The nanobody in this series covered a mixed surface on the ubiquitin-like autophagy protein ATG12, made up of a short helix, neighbouring strands with exposed hydrophobic side chains, and polar loops. All structures and changes in binding described here were computed, and none was checked by measurement.

Target sequence: MAETTEKTEVASPTSAEAGSFPQTSDQRKKIDVLLKGAGDAPIMKKKKWAVDPTKKVSWIIEFIRKYIKCEPHESLFLYVNQSFAPSPDQEMQNLYECFGSDGKLILHYCKTQAWG

Starting nanobody: QVQLVESGGGLVQAGGSLRLSCAASESSSRIKNMGWFRQAPGPEREFVATIMWKSGTEYYRNSVKGRFTISRDNAKNTVYLQMNNMKPEDTAVYYCAAFLPNGYDPYYLDTYWGQGTQVTVSS

Folding the sequences together gives this model.
């Protein structure tokens, strides 16, 4: 079985955005994201991902597009909680804190705007 | 079942202010957060702001930070959105939403929506 590739976001910077005073720990928390296909979108082999909370929604969209091999002209729609499309520039930490439940944030992706 | 009633929409000139209110029909200790979303013609509803019901922590869409302030009054089961320095791109139907844990799947939230209130910003 190939390693379950939890896409490790880039290697942690040695210092950085954590720059706090006092500097107690440099460990970065990941958030658990469950990616579910909807409609005509391909089902991902791996659905559970640990994501750097500082990533933007746009990063997740591009990650999904690459993983399911979307052509550049194909649309990908991403929905939080089957309710709304998040802004591409929104931080994942904010989505997780607002709309995560029981330690997971569920995002649905599809290639066609559902039910238009 | 939670019913949400919005008020406070209307017409305002660019640079002006409006305050939206949304009352929940009943007190619910299960509310995780309440917030505001908006929908202009064409695109999907977009997140504007939410407030965590227990902690009072506020979250905002980046384009409204510094202009909009969300707040709540737990005693009245009411959430407010103070919108200052409004811009034409803020024109939309604004919807109140409440998010509650789903009783059957702990990873999902049940979402309840209000009827929407029109906000129009004239240039």
């Amino acid at each position: 079985m190939a390693e379950t590739t939890e896409k490790t976001e880039v290697a942690s910077p040695t210092s950085a955005e954590a720059g706090s005073f006092p500097q107690t720990s440099d460990q970065r928390k990941k958030i658990d994201v469950l990616l579910k296909g909807a409609g005509d979108a391909p089902i991902m082999k791996k659905k559970k991902w640990a994501v750097d909370p500082t990533k933007k929604v746009s990063w997740i969209i591009e990650f999904i597009r690459k993983y399911i091999k979307c052509e550049p002209h194909e649309s990908l729609f991403l929905y939080v909680n089957q309710s709304f499309a998040p802004s591409p520039d929104q931080e994942m930490q904010n989505l997780y804190e607002c709309f995560g439940s029981d330690g997971k944030l569920i995002l649905h992706y599809c290639k066609t705007q559902a039910w238009g | 079942q939670v019913q949400l009633v919005e008020s406070g929409g209307g017409l305002v000139q660019a640079g002006g202010s409006l305050r939206l209110s949304c009352a929940a029909s009943e007190s619910s200790s299960r509310i995780k957060n309440m917030g505001w979303f908006r929908q202009a013609p064409g695109p999907e509803r977009e997140f504007v702001a939410t407030i965590m019901w227990k902690s009072g922590t506020e979250y905002y869409r980046n384009s409204v930070k510094g202009r909009f302030t969300i707040s709540r009054d737990n005693a009245k089961n009411t959430v407010y959105l103070q919108m200052n320095n409004m811009k034409p791109e803020d024109t939309a139907v604004y919807y109140c939403a409440a998010f509650l844990p789903n009783g059957y799947d702990p990873y999902y939230l049940d979402t309840y929506w209000g009827q929407g209130t029109q906000v129009t910003v004239s240039s």

Numbering runs sequentially along each chain and follows no antibody scheme. Mutations always refer to the binder, and each variant was built on and compared with the best design so far.

## Variant 1: T50V and Y107F

Binder Thr50 in CDR2 rested on target Cys98, while Tyr107 in CDR3 lay against target Asp102, Lys104 and Ile106. The variant underperformed the starting design in silico. Val50 added contact with target Phe99 and Phe107 kept the tyrosine's partners, but framework Phe47 lost target Gln90. Each mutation removed a hydroxyl, and the contacts did not show which mattered.

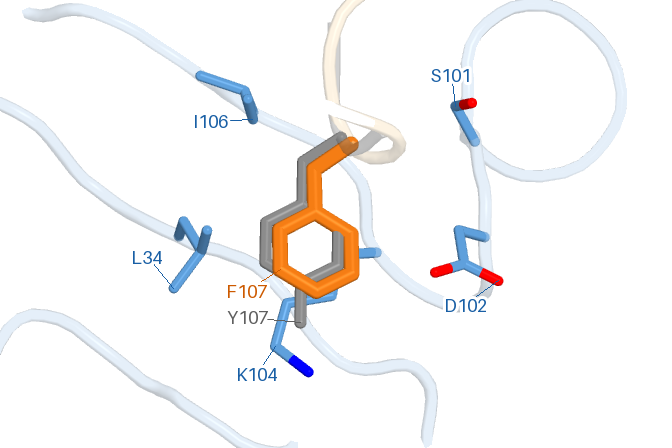
Y107F beside target Asp102, Lys104 and Ile106, with the old side chain gray, the new one orange and target residues blue. In every panel, a dashed line is a polar contact in that particular model; the description keeps to bonds found in a majority of the models.

## Variant 2: Y108H and L109Y

In CDR3, Tyr108 touched target Ile106 and hydrogen-bonded to target His108. Leu109 lay on target Phe99 and Ser101, its backbone bonded to Asn81. This pair underperformed badly in silico. The new histidine touched only target Gln82, and Tyr109 traded Ser101 for a bond to the Gly100 backbone. Contacts also vanished in CDR1 and the framework, suggesting a wider shift.

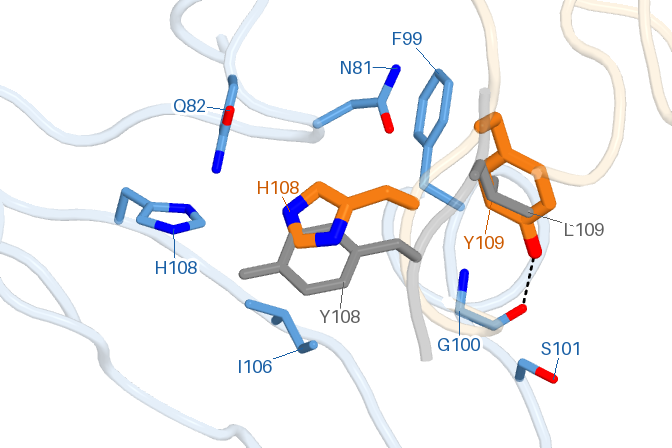
Y108H and L109Y near target Asn81, Gln82, Phe99, Gly100 and Ile106.

## Variant 3: Y59D and Y108W

Tyr59 in CDR2 covered target Asn94, Glu97 and Cys98 on the helix and hydrogen-bonded to Glu97, while Tyr108 met target Ile106 and His108. In silico, the variant underperformed by a wide margin and gave no reliable complex. Aspartate may have been repelled by Glu97, or tryptophan may have been too bulky.

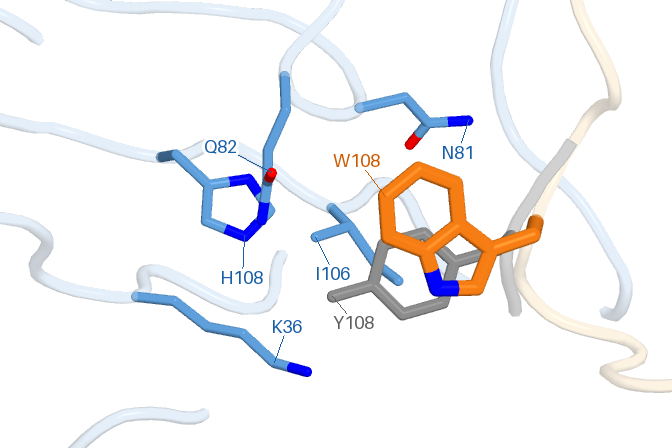
Y108W near target Asn81, Gln82, Ile106 and His108.

## Variant 4: Y107R and T111W

Tyr107 spanned target Asp102, Lys104 and Ile106, and Thr111 in CDR3 hydrogen-bonded to target Asn81 and Ser83. The result underperformed severely in silico, with its placement uncertain. Arginine would bring positive charge near Lys104, and tryptophan could crowd a small polar site.

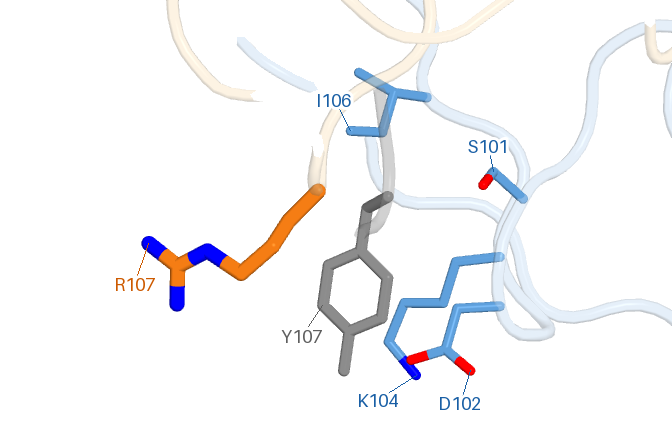
Y107R, laid onto the earlier design's pose, beside target Asp102, Lys104 and Ile106.

## Variant 5: N33W and T111S

Asn33 in CDR1 hydrogen-bonded to the backbone of target Cys98, and Thr111 to target Asn81 and Ser83. The variant heavily underperformed in silico and could not be positioned with confidence. Tryptophan against the helix end seemed the likelier problem, since serine retained a hydroxyl, but neither was tested alone.

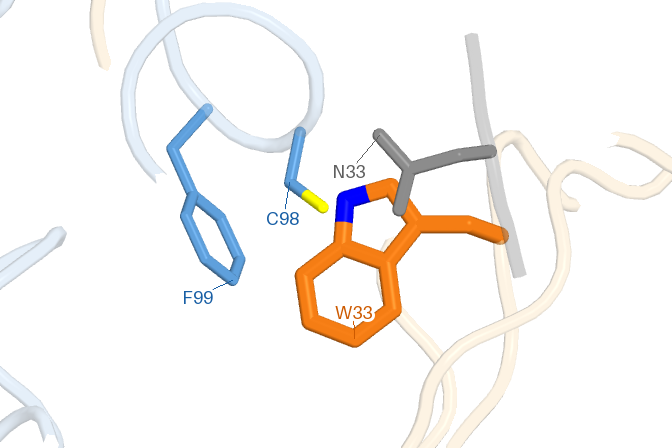
N33W next to target Cys98 and Phe99.

## Variant 6: T50E and Y107N

Thr50 sat on target Cys98, and Tyr107 reached across to target Ile106. Replacing both gave a design that greatly underperformed in silico, without a dependable binding mode. Burying glutamate near Cys98 would probably be costly, and asparagine offered little nonpolar surface to Ile106.

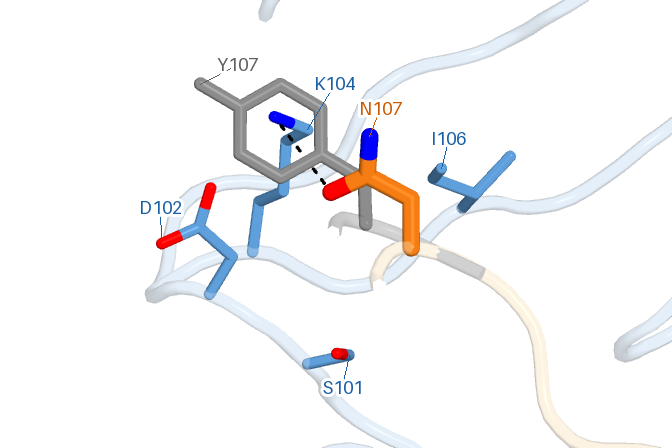
Y107N beside target Asp102, Lys104 and Ile106.

## Variant 7: N33D and T50S

Both original residues met target Cys98, Asn33 through a hydrogen bond and Thr50 by packing. The variant underperformed sharply in silico, and no trustworthy arrangement emerged. Aspartate cannot donate a hydrogen bond to a backbone carbonyl as asparagine can, and serine lacks threonine's methyl group, so either could have contributed.

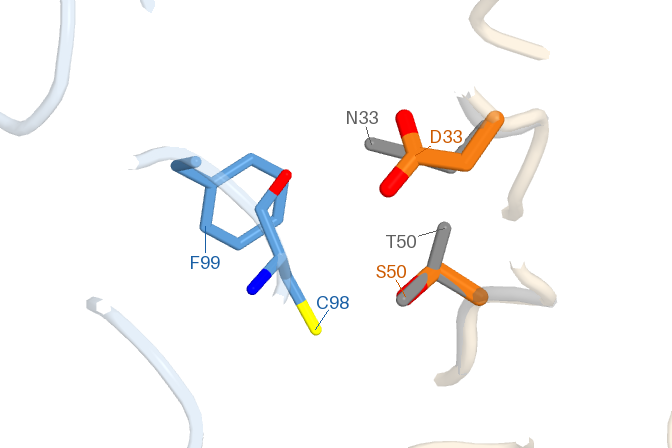
N33D and T50S, laid onto the earlier design's pose, near target Cys98 and Phe99.

## Variant 8: Y59H and L109I

Tyr59 lay along the target helix, and Leu109 met target Asn81, Phe99 and Ser101. These conservative mutations underperformed in silico. His59 preserved the helix contacts, including the bond to Glu97. Ile109 lost Phe99 and the backbone bond to Asn81, touching Gly100 and Ser101 instead, which hinted that branching close to the backbone fitted poorly here.

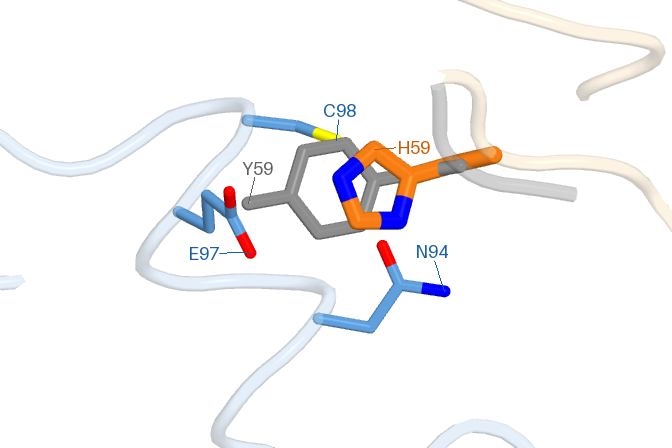
Y59H against target Asn94, Glu97 and Cys98.

## Variant 9: Y107F and Y108V

These adjacent tyrosines shared target Ile106, with Tyr107 also on target Asp102 and Lys104, and Tyr108 bonded to target His108. In silico, the variant roughly matched the starting design, which was retained. Phe107 kept the same partners, whereas Val108 only grazed the target. Neither hydroxyl appeared essential.

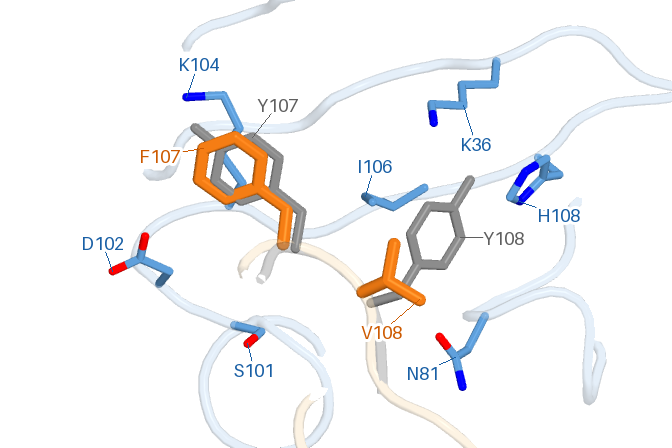
Y107F and Y108V near target Asn81, Asp102, Lys104, Ile106 and His108.

## Variant 10: S28T and N33P

In CDR1, Ser28 had no lasting target contact, and Asn33 bonded to the target Cys98 backbone. This variant outperformed the start in silico and became the best design so far. Thr28 stayed clear of the target, while Pro33 settled against target Phe99, as did Thr50. Tyr108 gained a bond to the target Asn81 backbone, although Lys32 and Tyr60 lost hydrogen bonds. Proline plausibly helped by stiffening the loop and covering an aromatic ring, but its effect was not isolated.

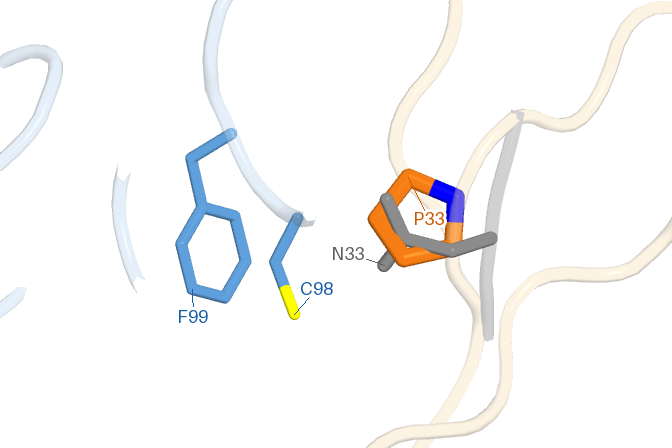
N33P beside target Cys98 and Phe99.

## Variant 11: M52L and Y108F

Met52 in CDR2 touched target Glu97 and Cys98. Tyr108 now lay on target Asn81 and Ile106, with hydrogen bonds to Asn81 and Gln82. The pair outperformed the best design so far in silico and was carried forward. Leu52 only brushed the helix, Phe108 packed against Asn81, Gln82 and Ile106, and binder Lys32 regained its bond to the target Glu97 backbone. Nonpolar packing apparently sufficed at 108, though either mutation could explain the gain.

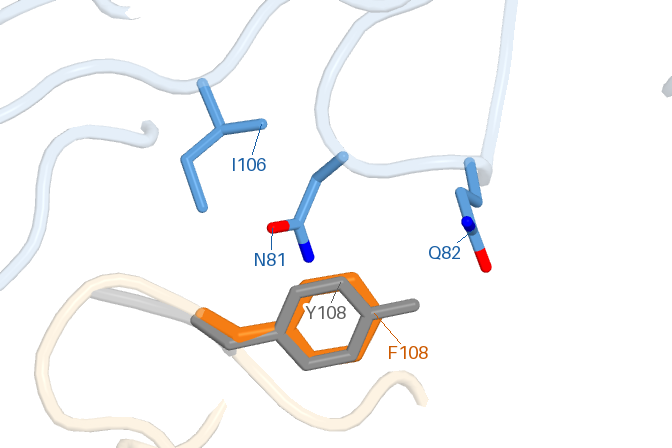
Y108F among target Asn81, Gln82 and Ile106.

## Variant 12: G103P and Y107I

Gly103 in CDR3 made no steady contact, while Tyr107 touched target Leu34, Asp102, Lys104 and Ile106. The variant performed about equally in silico and was not kept. Pro103 remained off the target, and Ile107 retained Asp102 and Ile106, suggesting that this site did not require an aromatic ring.

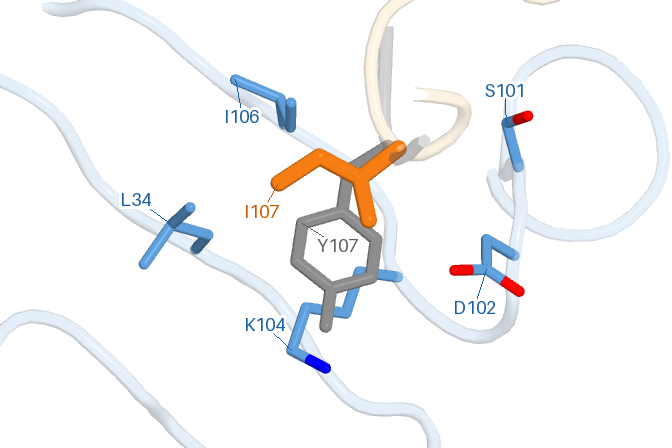
Y107I near target Leu34, Asp102, Lys104 and Ile106.

## Variant 13: Y107H and F108N

Tyr107 and Phe108 both covered target Ile106, with Tyr107 also reaching Leu34. Their polar replacements underperformed in silico. His107 bonded to the target Asp102 backbone but left Leu34 and Ile106, and Asn108 made only glancing contacts. Uncovering that hydrophobic patch probably cost more than the new bond returned.

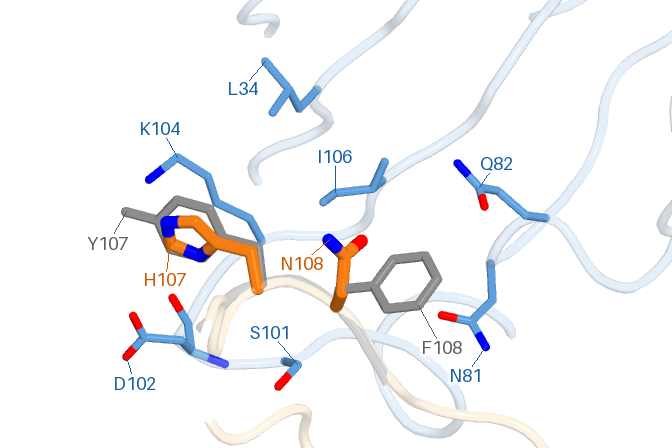
Y107H and F108N near target Leu34, Asn81, Asp102, Lys104 and Ile106.

## Variant 14: F99V and L109H

Binder Phe99 in CDR3 lay against target Phe84 and Phe99, and Leu109 also touched target Phe99. The variant underperformed drastically in silico, leaving no credible docking position. Shrinking one side chain and making the other polar likely disrupted the central hydrophobic cluster.

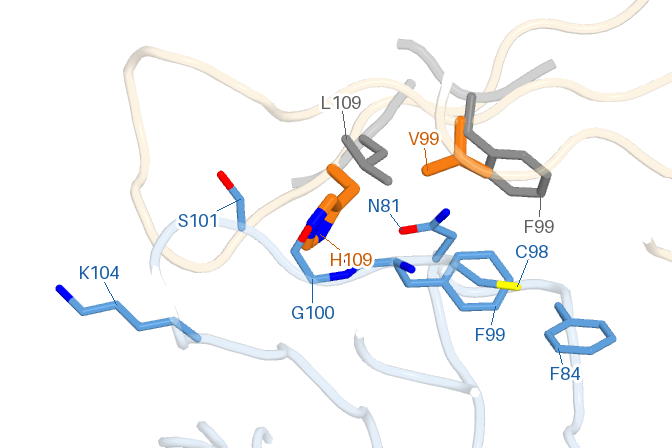
F99V and L109H around target Asn81, Phe84, Phe99 and Ser101.

## Variant 15: P33Q and Y107D

Pro33 rested on target Phe99, and Tyr107 stretched from target Asp102 to Leu34 and Ile106. In silico this combination underperformed by a long way, and its pose was unresolved. Glutamine gave up proline's rigidity, while aspartate would put negative charge beside Asp102 and nonpolar side chains.

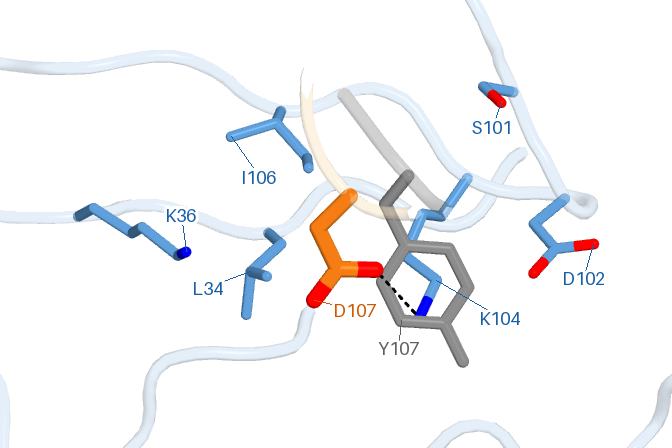
Y107D near target Leu34, Asp102, Lys104 and Ile106.

## Variant 16: Y107I and T111S

Tyr107 still touched target Leu34, Asp102, Lys104 and Ile106, while Thr111 bonded only to target Ser83. The variant outperformed the best design so far in silico and replaced it. Ile107 packed against Lys104 and Ile106, and Ser111 bonded to Asn81. In the framework, Glu44 gained target Tyr79 and Ala85, and Arg45 gained target Phe84. Because Y107I had made no difference alongside G103P, serine or the pairing may have let the binder sit more snugly.

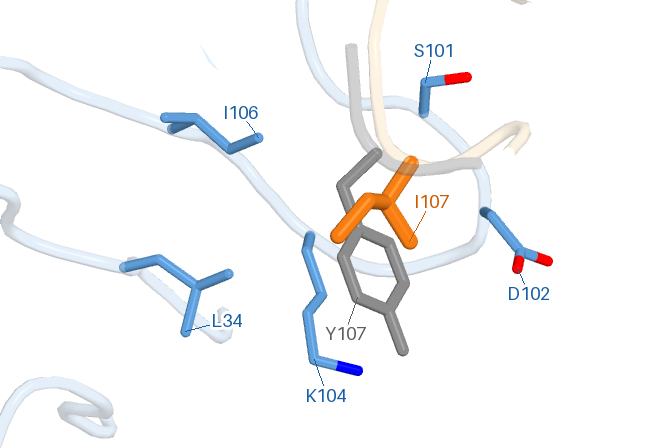
Y107I beside target Leu34, Lys104 and Ile106.

## Variant 17: P101Y and G103P

In CDR3, Pro101 skimmed target Ser101 and Gly103 had no regular partner. The variant came out level in silico and was set aside. Tyr101 packed against Ser101, Pro103 stayed clear, and binder Lys32 picked up target Cys98. Extra contact at this edge seemed to add little.

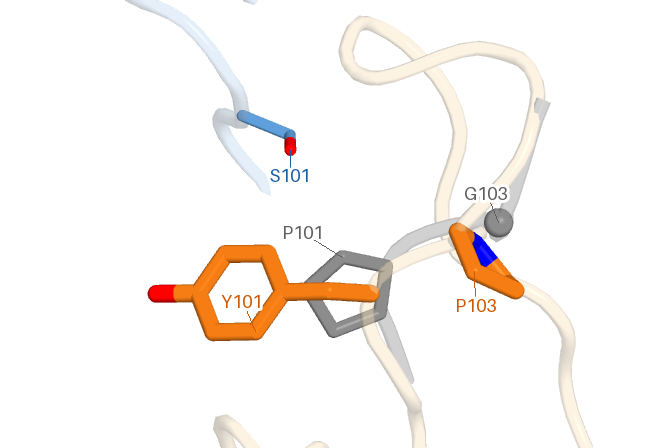
P101Y next to target Ser101, shown with G103P.

## Variant 18: Y59R and I107V

Tyr59 covered target Asn94, Glu97 and Cys98, and Ile107 touched target Lys104 and Ile106. The variant strongly underperformed in silico. Arg59 formed a salt bridge with Glu97 and a hydrogen bond to Asn94, and Val107 kept its partners and added Asp102. However, binder Phe99 and Ser111 both lost target Asn81. The contacts did not readily explain so large a drop, though losing the flat ring on the helix may have contributed.

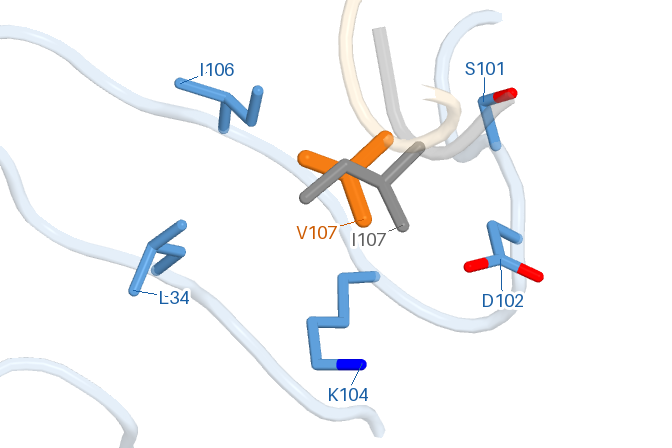
I107V near target Asp102, Lys104 and Ile106.

## What the predictions favor

The best design overall was variant 16, which carried S28T, N33P, M52L, Y107I, Y108F and T111S and far outperformed the start in silico.

Final nanobody: QVQLVESGGGLVQAGGSLRLSCAASESTSRIKPMGWFRQAPGPEREFVATILWKSGTEYYRNSVKGRFTISRDNAKNTVYLQMNNMKPEDTAVYYCAAFLPNGYDPIFLDSYWGQGTQVTVSS

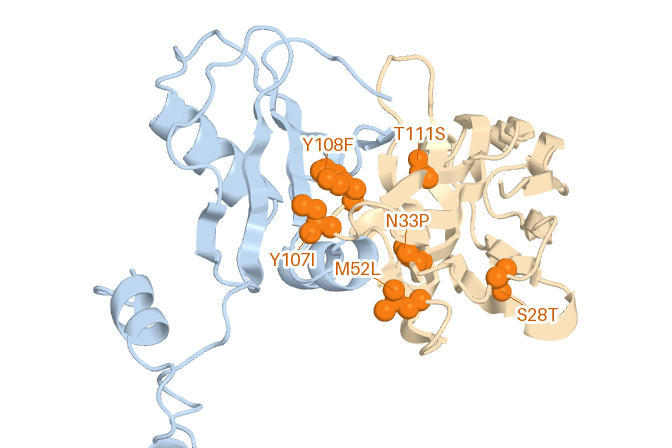
The final complex, with the target pale blue, the binder pale orange and side chains that differ from the start as orange spheres.

The predictions favored a hydrophobic centre, with binder Phe37, Phe47 and Phe99 against target Phe84 and Phe99, and Pro33 and Leu109 also on target Phe99. Around it, they favored Tyr59 on the helix, nonpolar Ile107 and Phe108 over target Ile106, and a small hydroxyl at 111 near target Asn81. Framework Glu44, Arg45, Tyr60 and Asn62 supplied hydrogen bonds along the rim, though they were never varied.

The predictions disfavored variants with charged or strongly polar residues at 107, tryptophan at 33, 108 or 111, or any tested replacement of Thr50, Tyr59, Phe99 or Leu109. Since mutations came in pairs, these preferences remain inferences, but a new hydrogen bond or salt bridge was no guarantee of better predicted binding.